The surface this binder covered was a helix lined with charged and hydrophobic side chains, together with neighboring loops that left backbone groups available for hydrogen bonds. It belonged to a bacterial hydrolase of the NUDIX family.

The target sequence was: MIKSTVCYLIRDGKWLMLLRNKKQHDLNYGKWIGIGGKLKKEETPYECMVREVTEETGYLVQSAQYCGVIHFHYNHHEDEEIYVYQSNDYVGTLQECNEGTLAYISQNEVLDLELWEGDRIFLEKMFRNEIPFSIRLYYDENETLIKSEVKEANTNE

The starting design, a two-helix minibinder of 66 residues, was: SERKRRELRRLLRELERRKRAAVAVYRAYQAAEAGSGGKDKDLVQAIVDAVVAIDRVVQRIERVLR

Folding the sequences together gives this model.
């Protein structure tokens, strides 16, 4: 089981997104994603999120909201549990990311980006403040979403 | 006990002040880095580690206060 985080940094109605465009064998190649990475040994999800945001963007998160968990299933990848955060409370100067191109995207344009299909599901919930969520996403070998399972926020509140 | 809870809340405020100080150090570092070459990755990681350590203690105290 891989455990990872993703954080969506939000400011002035814009979402900081990362286009993964540096390594062709990257699972996320050609897609826009949030800021994140894999947990280190004995690291909590929140600790991982703060570290990854600073490493990839130069921003230091002062506080963040937990948005939910994604259970990612894809035949060519070990099952992954992704902890989702958002934050409008961060400081610092944006720096270049070696993993891709960073850009602030207006919220009303985020869903027009080349995304994993399942990301649209939880991003829409975040836009509507329907959090926290627990969502299972199943992809086939062609990166096509074939099944999704969404749990209501009140089942774990 | 109410006395214990008041003391823990006082400690939370102190930890938040110290976190703000660490954040101010990071802002000063980034401003200085802009006038020099290269990043000091070890210093950046040390600052991140300090902020995370404070957050860990804060989270633990908040759980006690629940």
């Amino acid at each position: 089981m891989i455990k990872s985080t993703v954080c969506y940094l939000i400011r002035d109605g814009k979402w900081l997104m990362l286009l993964r465009n540096k390594k062709q064998h990257d699972l996320n190649y050609g897609k826009w994603i949030g800021i994140g990475g894999k947990l280190k040994k004995e690291e909590t999800p929140y600790e991982c999120m703060v570290r990854e945001v600073t490493e990839e963007t130069g921003y230091l998160v002062q506080s963040a909201q937990y948005c939910g968990v994604i259970h990612f299933h894809y035949n060519h990848h070990e099952d992954e549990e992704i902890y989702v955060y958002q934050s409008n409370d961060y400081v610092g100067t944006l720096q270049e990311c070696n993993e891709g191109t960073l850009a602030y995207i207006s919220q009303n344009e985020v869903l027009d980006l080349e995304l994993w299909e399942g990301d649209r599901i939880f991003l829409e919930k975040m836009f509507r403040n329907e959090i926290p969520f627990s969502i299972r996403l199943y992809y086939d070998e062609n990166e096509t979403l074939i099944k999704s399972e969404v749990k209501e926020a009140n089942t774990n509140e | 006990s109410e006395r214990k809870r008041r003391e823990l809340r006082r400690l939370l405020r102190e930890l938040e002040r110290r976190k703000r100080a660490a954040v101010a150090v990071y802002r000063a570092y980034q401003a200085a880095e802009a006038g020099s070459g290269g990043k000091d990755k070890d210093l950046v990681q040390a600052i991140v580690d300090a902020v995370v350590a404070i957050d860990r203690v804060v989270q633990r105290i908040e759980r006690v206060l629940r």

Every structure and outcome here was computed, with each verdict coming from a prediction of the interface and none from an experiment.

We began with Q45→R + V48→I, on the binder's second helix. Q45 had grazed the target's R51 and E55, while V48 rested on the target's V50, R51 and T54. The mutant ranked about the same, so the starting design stayed. Its position on the target was too uncertain for the new contacts to be read.

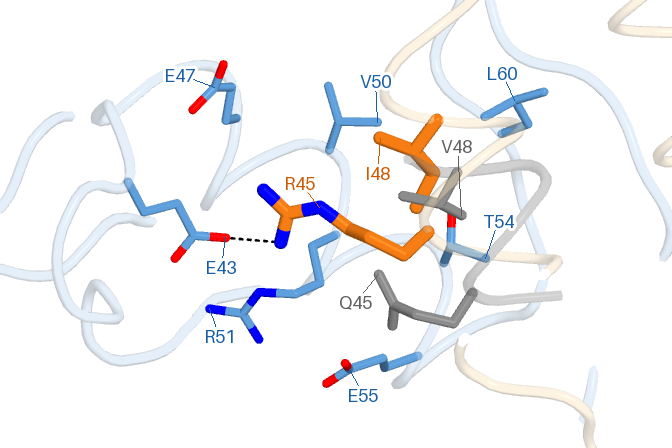
Q45→R + V48→I is shown with old side chains in gray, new ones in orange, and target residues, including V50, R51, T54 and E55, in blue. Here and below, any dashes link polar atoms that lie close in one sampled model; some don't hold up in repeat predictions, and the text doesn't count them.

Next came Q30→R, on the first helix. The glutamine had hydrogen-bonded to the target's backbone at G58 and T93 and leaned on G92. This change was predicted to strengthen binding and was carried forward. Arginine kept those bonds and added one to the T93 side chain, plausibly helped by its reach and extra donors. The binder also shifted, leaving target Q62 and bringing its Y26, Y29 and V48 against target G92, T54 and E47, respectively.

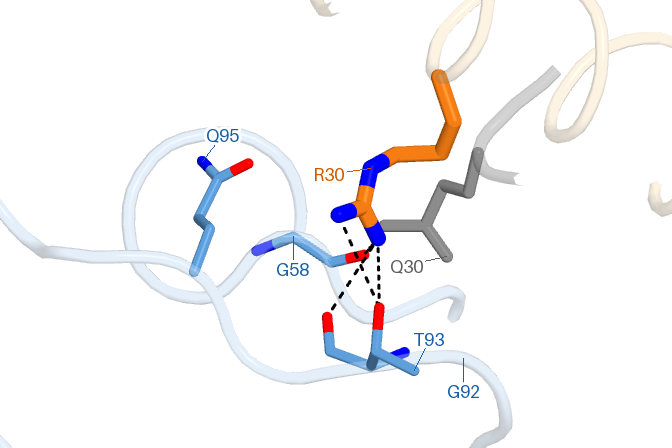
Q30→R is shown with target G58, G92, T93 and Q95.

On the same helix came R20→Q + V23→L. R20 had no lasting contact, and V23 only brushed the target's L60. The pair ranked far better and became the best design so far. Q20 stayed free, L23 settled against L60, and binder Y26 drew against target G58. The longer leucine probably closed a hydrophobic gap, though neither change was tested alone.

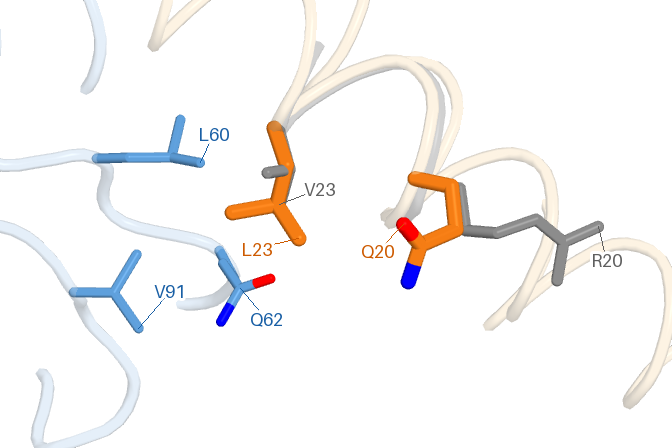
R20→Q + V23→L is shown with target L60, Q62 and V91.

L12→E + E33→V + I54→Y spanned both helices. L12 had no steady partner on the target, E33 hydrogen-bonded to target Q95, and I54 skimmed target Q62. Together they were expected to enhance affinity greatly, and all were kept. E12 remained unengaged, V33 and Y54 made only faint contact, and binder K39 gained a hydrogen bond to the backbone of target E55. These contacts did not readily explain so large a gain.

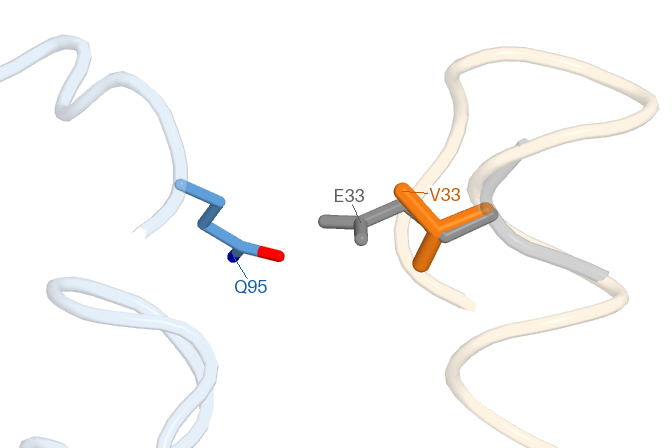
E33→V is shown beside target Q95.

V44→K replaced a second-helix valine that lay against the target's R51 and E55. Predicted binding weakened sharply, and valine stayed. Lysine formed a salt bridge with E55 but left R51, while binder K39 lost its backbone bond and binder L23 came off target L60. An exposed charge pair apparently could not repay the loss of a compact side chain's fit.

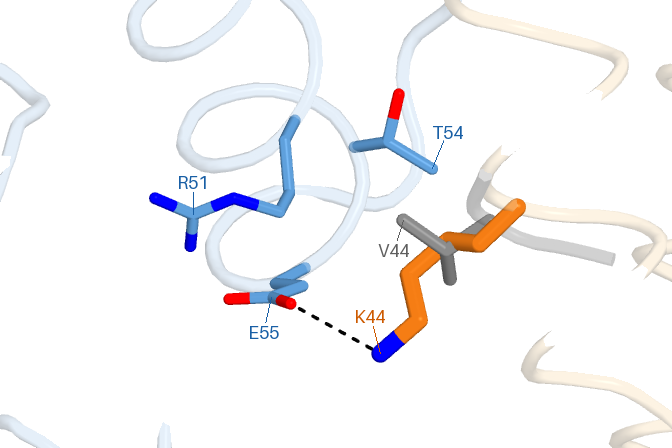
V44→K is shown with target R51, T54 and E55.

Then came Y26→W, on the first helix. The tyrosine had hydrogen-bonded to the backbone of target G58 and nestled among G58, Y59, L60 and G92. The ranking hardly moved, so tyrosine remained. Tryptophan preserved the bond and covered target Y59, L60, V91 and G92, suggesting that another aromatic donor could do the same job.

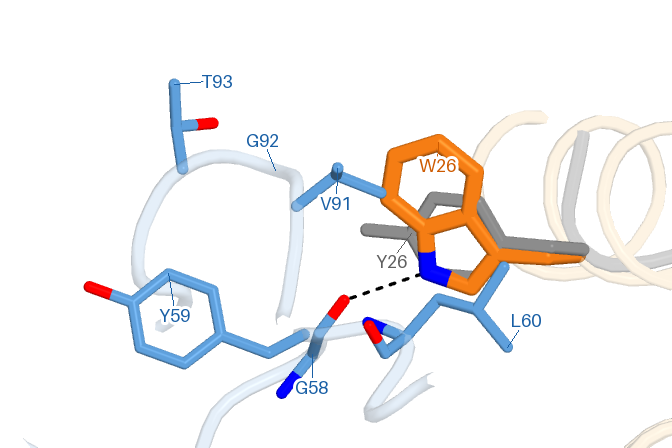
Y26→W is shown among target G58, Y59, L60, V91 and G92.

V58→N altered a second-helix position with no regular contact with the target. Expected affinity was essentially unchanged, and the mutant was set aside. Asparagine found no partner either, which probably explained the indifference.

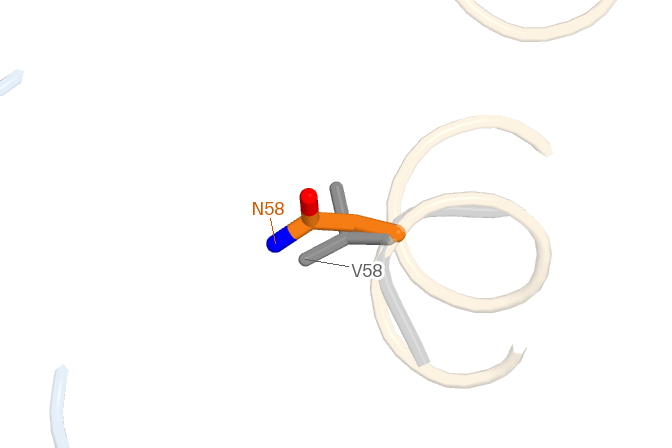
V58→N is shown with no target residue near enough to draw.

V52→N made the same substitution where the binder lightly met the target's Y46 and E47. This was a poorer predicted binder and was dropped. Asparagine hydrogen-bonded to E47 and binder R30 reached target Q95, but binder L23 lost target L60. The new bond may not have covered the cost of taking a polar group out of water and disturbing the fit.

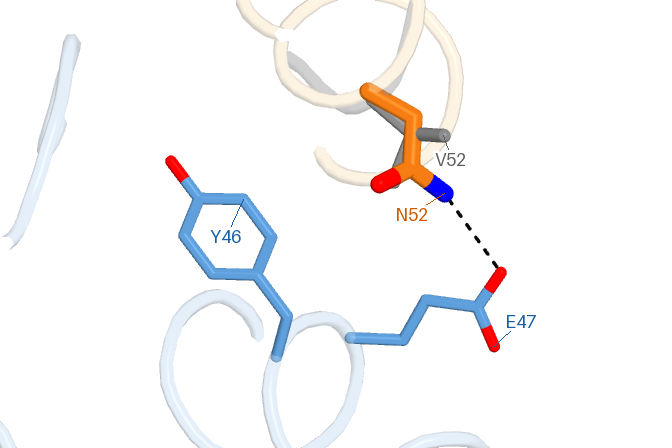
V52→N is shown beside target Y46 and E47.

In A22→I + V33→S + V52→L, each original residue had made only glancing contact: A22 with target L60, V33 with target Q95, and V52 with target Y46 and E47. The mutant ranked far worse than the best design so far. I22 pressed on L60, L52 met E47, and S33 had no steady partner. Meanwhile binder L23 lost L60, and binder Y26 no longer lay against target G58 and Y59. Added bulk may have displaced these neighbors, though no single change could be blamed.

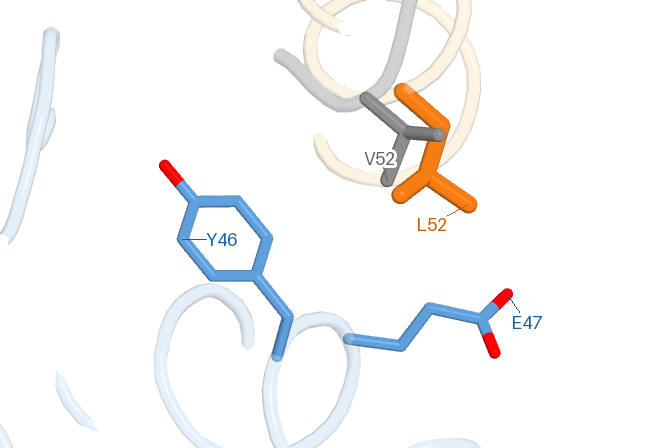
V52→L is shown with target Y46 and E47.

S36→G, at the end of the first helix, removed a side chain that had no stable hold on the target. It left predicted binding about level and was not adopted. Glycine was equally unengaged, and its flexibility was presumably tolerable so near the loop.

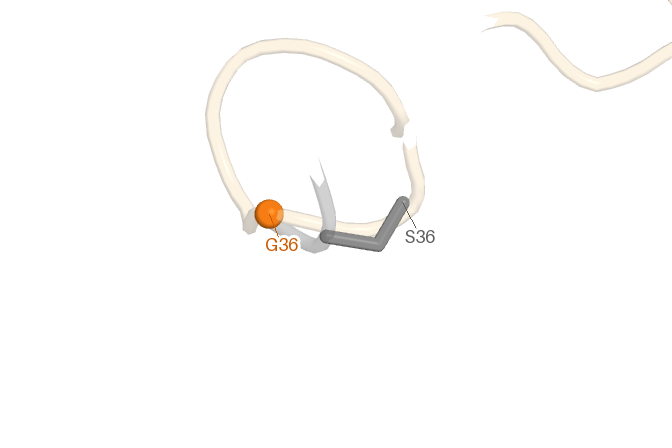
S36→G is shown without target residues, none being close enough.

I47→M changed a second-helix residue in light contact with the target's V50, T54 and L60. It was predicted to diminish binding greatly, so isoleucine stayed. Methionine lay against T54 and L60, and binder V51 also reached L60. However, binder L23 lost L60, binder Y26 lost target Y59, and binder R30 lost its bond to the side chain of target T93. The longer side chain may have wedged the first helix out of place.

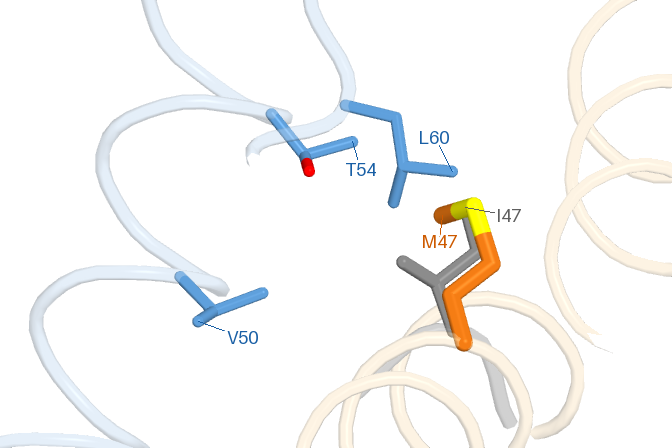
I47→M is shown with target V50, T54 and L60.

In the binder's loop, K39→R replaced a lysine that hydrogen-bonded to the backbone of target E55. The two versions ranked alike, and lysine was retained. Arginine held that bond and added one to the backbone of target E96, but an extra bond from a flexible loop was perhaps worth little.

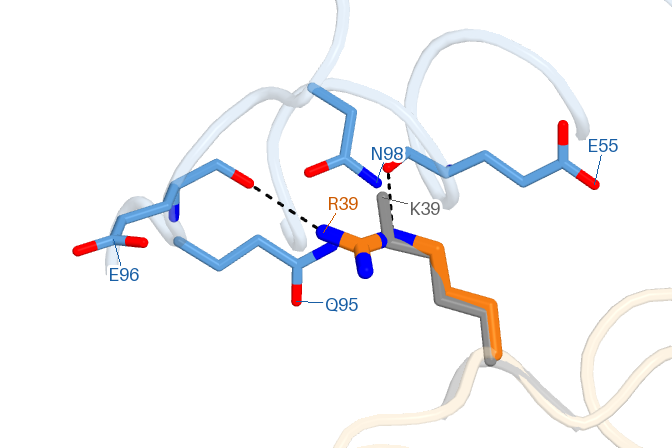
K39→R is shown with target E55, Q95, E96 and N98.

V51→H exchanged a second-helix valine seated on the target's V50. A large reduction in affinity was expected, and the change was discarded. Histidine hydrogen-bonded to target Y46 and the backbone of target V61, and contacted Y46, V50 and Q62. Although binder V52 gained target E47, binder V48 lost V50 and binder L23 lost target L60. The ring seemed to make room for itself at its neighbors' expense.

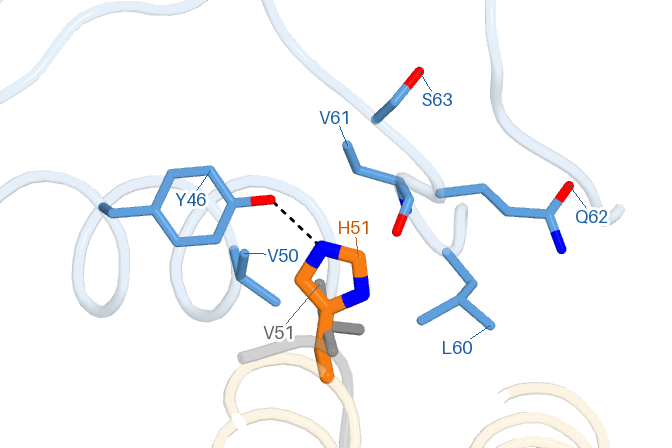
V51→H is shown among target Y46, V50, V61 and Q62.

Y26→L + R30→H + K39→R involved residues that all bonded to the target's backbone: Y26 at G58, R30 at G58 and T93, and K39 at E55. The result was a far poorer predicted binder. Leucine touched target L60 and V91 but had no side-chain donor, histidine held G58 without T93, and arginine bonded to the backbone of target E96 instead. Binder I47 and V51 met L60 as binder L23 left it. Since K39→R alone had been neutral, suspicion fell on the other changes or on the combination.

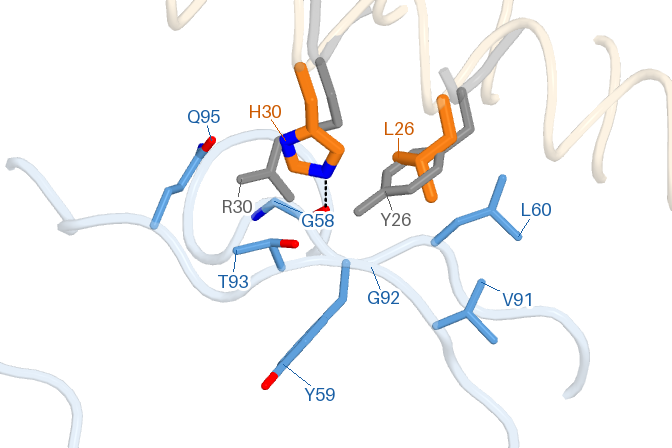
Y26→L + R30→H is shown with target G58, L60, V91 and T93.

Again from the best design so far, Y26→H replaced the tyrosine spread across target G58, Y59, L60 and G92. Predicted binding held roughly steady, and tyrosine stayed. Histidine kept the G58 backbone bond and the L60 contact, while binder R30 gained a hydrogen bond to target Q95. As with tryptophan, a ring able to donate a hydrogen bond seemed to matter more than ring size.

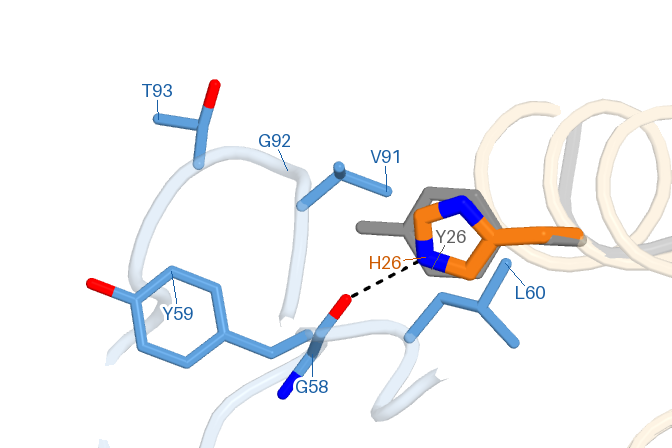
Y26→H is shown among target G58, Y59, L60 and G92.

G37→S + K41→P altered the loop and the start of the second helix, where neither residue had a persistent target contact. This mutant ranked much the same and was not kept. The new residues made no steady contact either, and proline was probably tolerated because a helix's first turn often accommodates it.

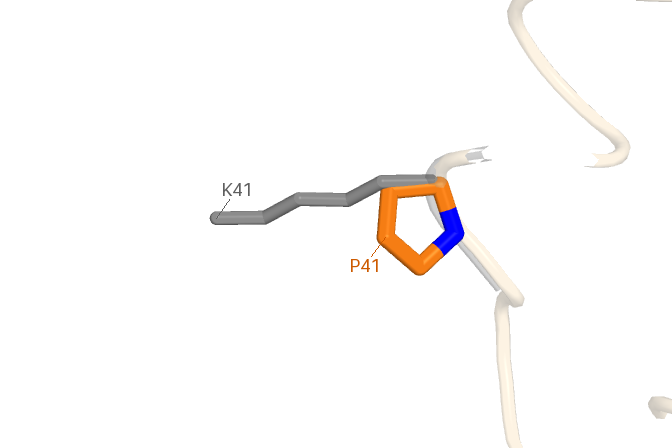
K41→P is shown with no target residue within drawing range.

Farther along that helix, Y54→L + D55→M replaced a tyrosine that grazed target Q62 and an aspartate resting on target Y46. The pair was predicted to weaken binding severely and was rejected. Leucine sat more closely on Q62 and methionine stayed on Y46, yet binder L23 again lost target L60. The binder may have tilted, but the local contacts offered no clear explanation.

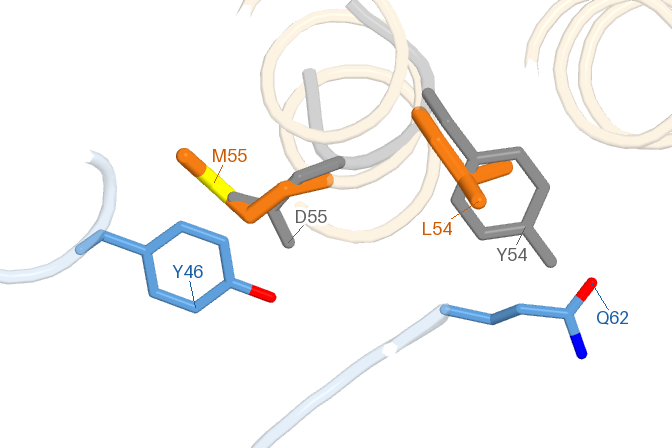
Y54→L + D55→M is shown with target Y46 and Q62.

The best design overall therefore carried L12→E + R20→Q + V23→L + Q30→R + E33→V + I54→Y. It ranked far better than the start, and its interface was predicted with confidence.

Its sequence was: SERKRRELRRLERELERRKQAALAVYRAYRAAVAGSGGKDKDLVQAIVDAVVAYDRVVQRIERVLR

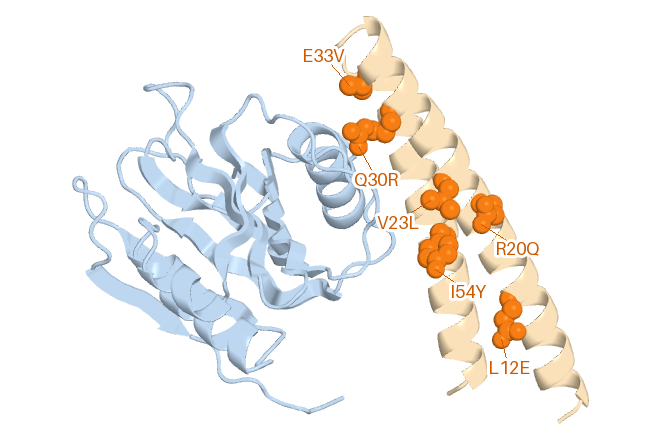
The final complex is shown with the target in pale blue, the binder in pale orange, and side chains that differ from the start as orange spheres.

So what did this target want? On the binder's first helix, the predictions favored leucine at 23 against target L60, an aromatic hydrogen-bond donor at 26 for the backbone of target G58, and arginine at 30 bridging target G58 and T93. Binder Y29 rested on target T54, and either lysine or arginine at 39 could reach the backbone of target E55. On the second helix, they favored compact hydrophobic residues, with valines at 44, 48 and 51 lying along the target's helix, I47 and V52 beside them, and isoleucine apparently tolerated at 48. Binder D55 completed that face against target Y46.

The predictions disfavored lysine at 44, methionine at 47, histidine at 51 and asparagine at 52, even though each made new contacts. Every mutant that ranked worse had also lost the contact between binder L23 and target L60. That did not prove cause, but it suggested avoiding any local gain that unseated the first helix from the target's loops.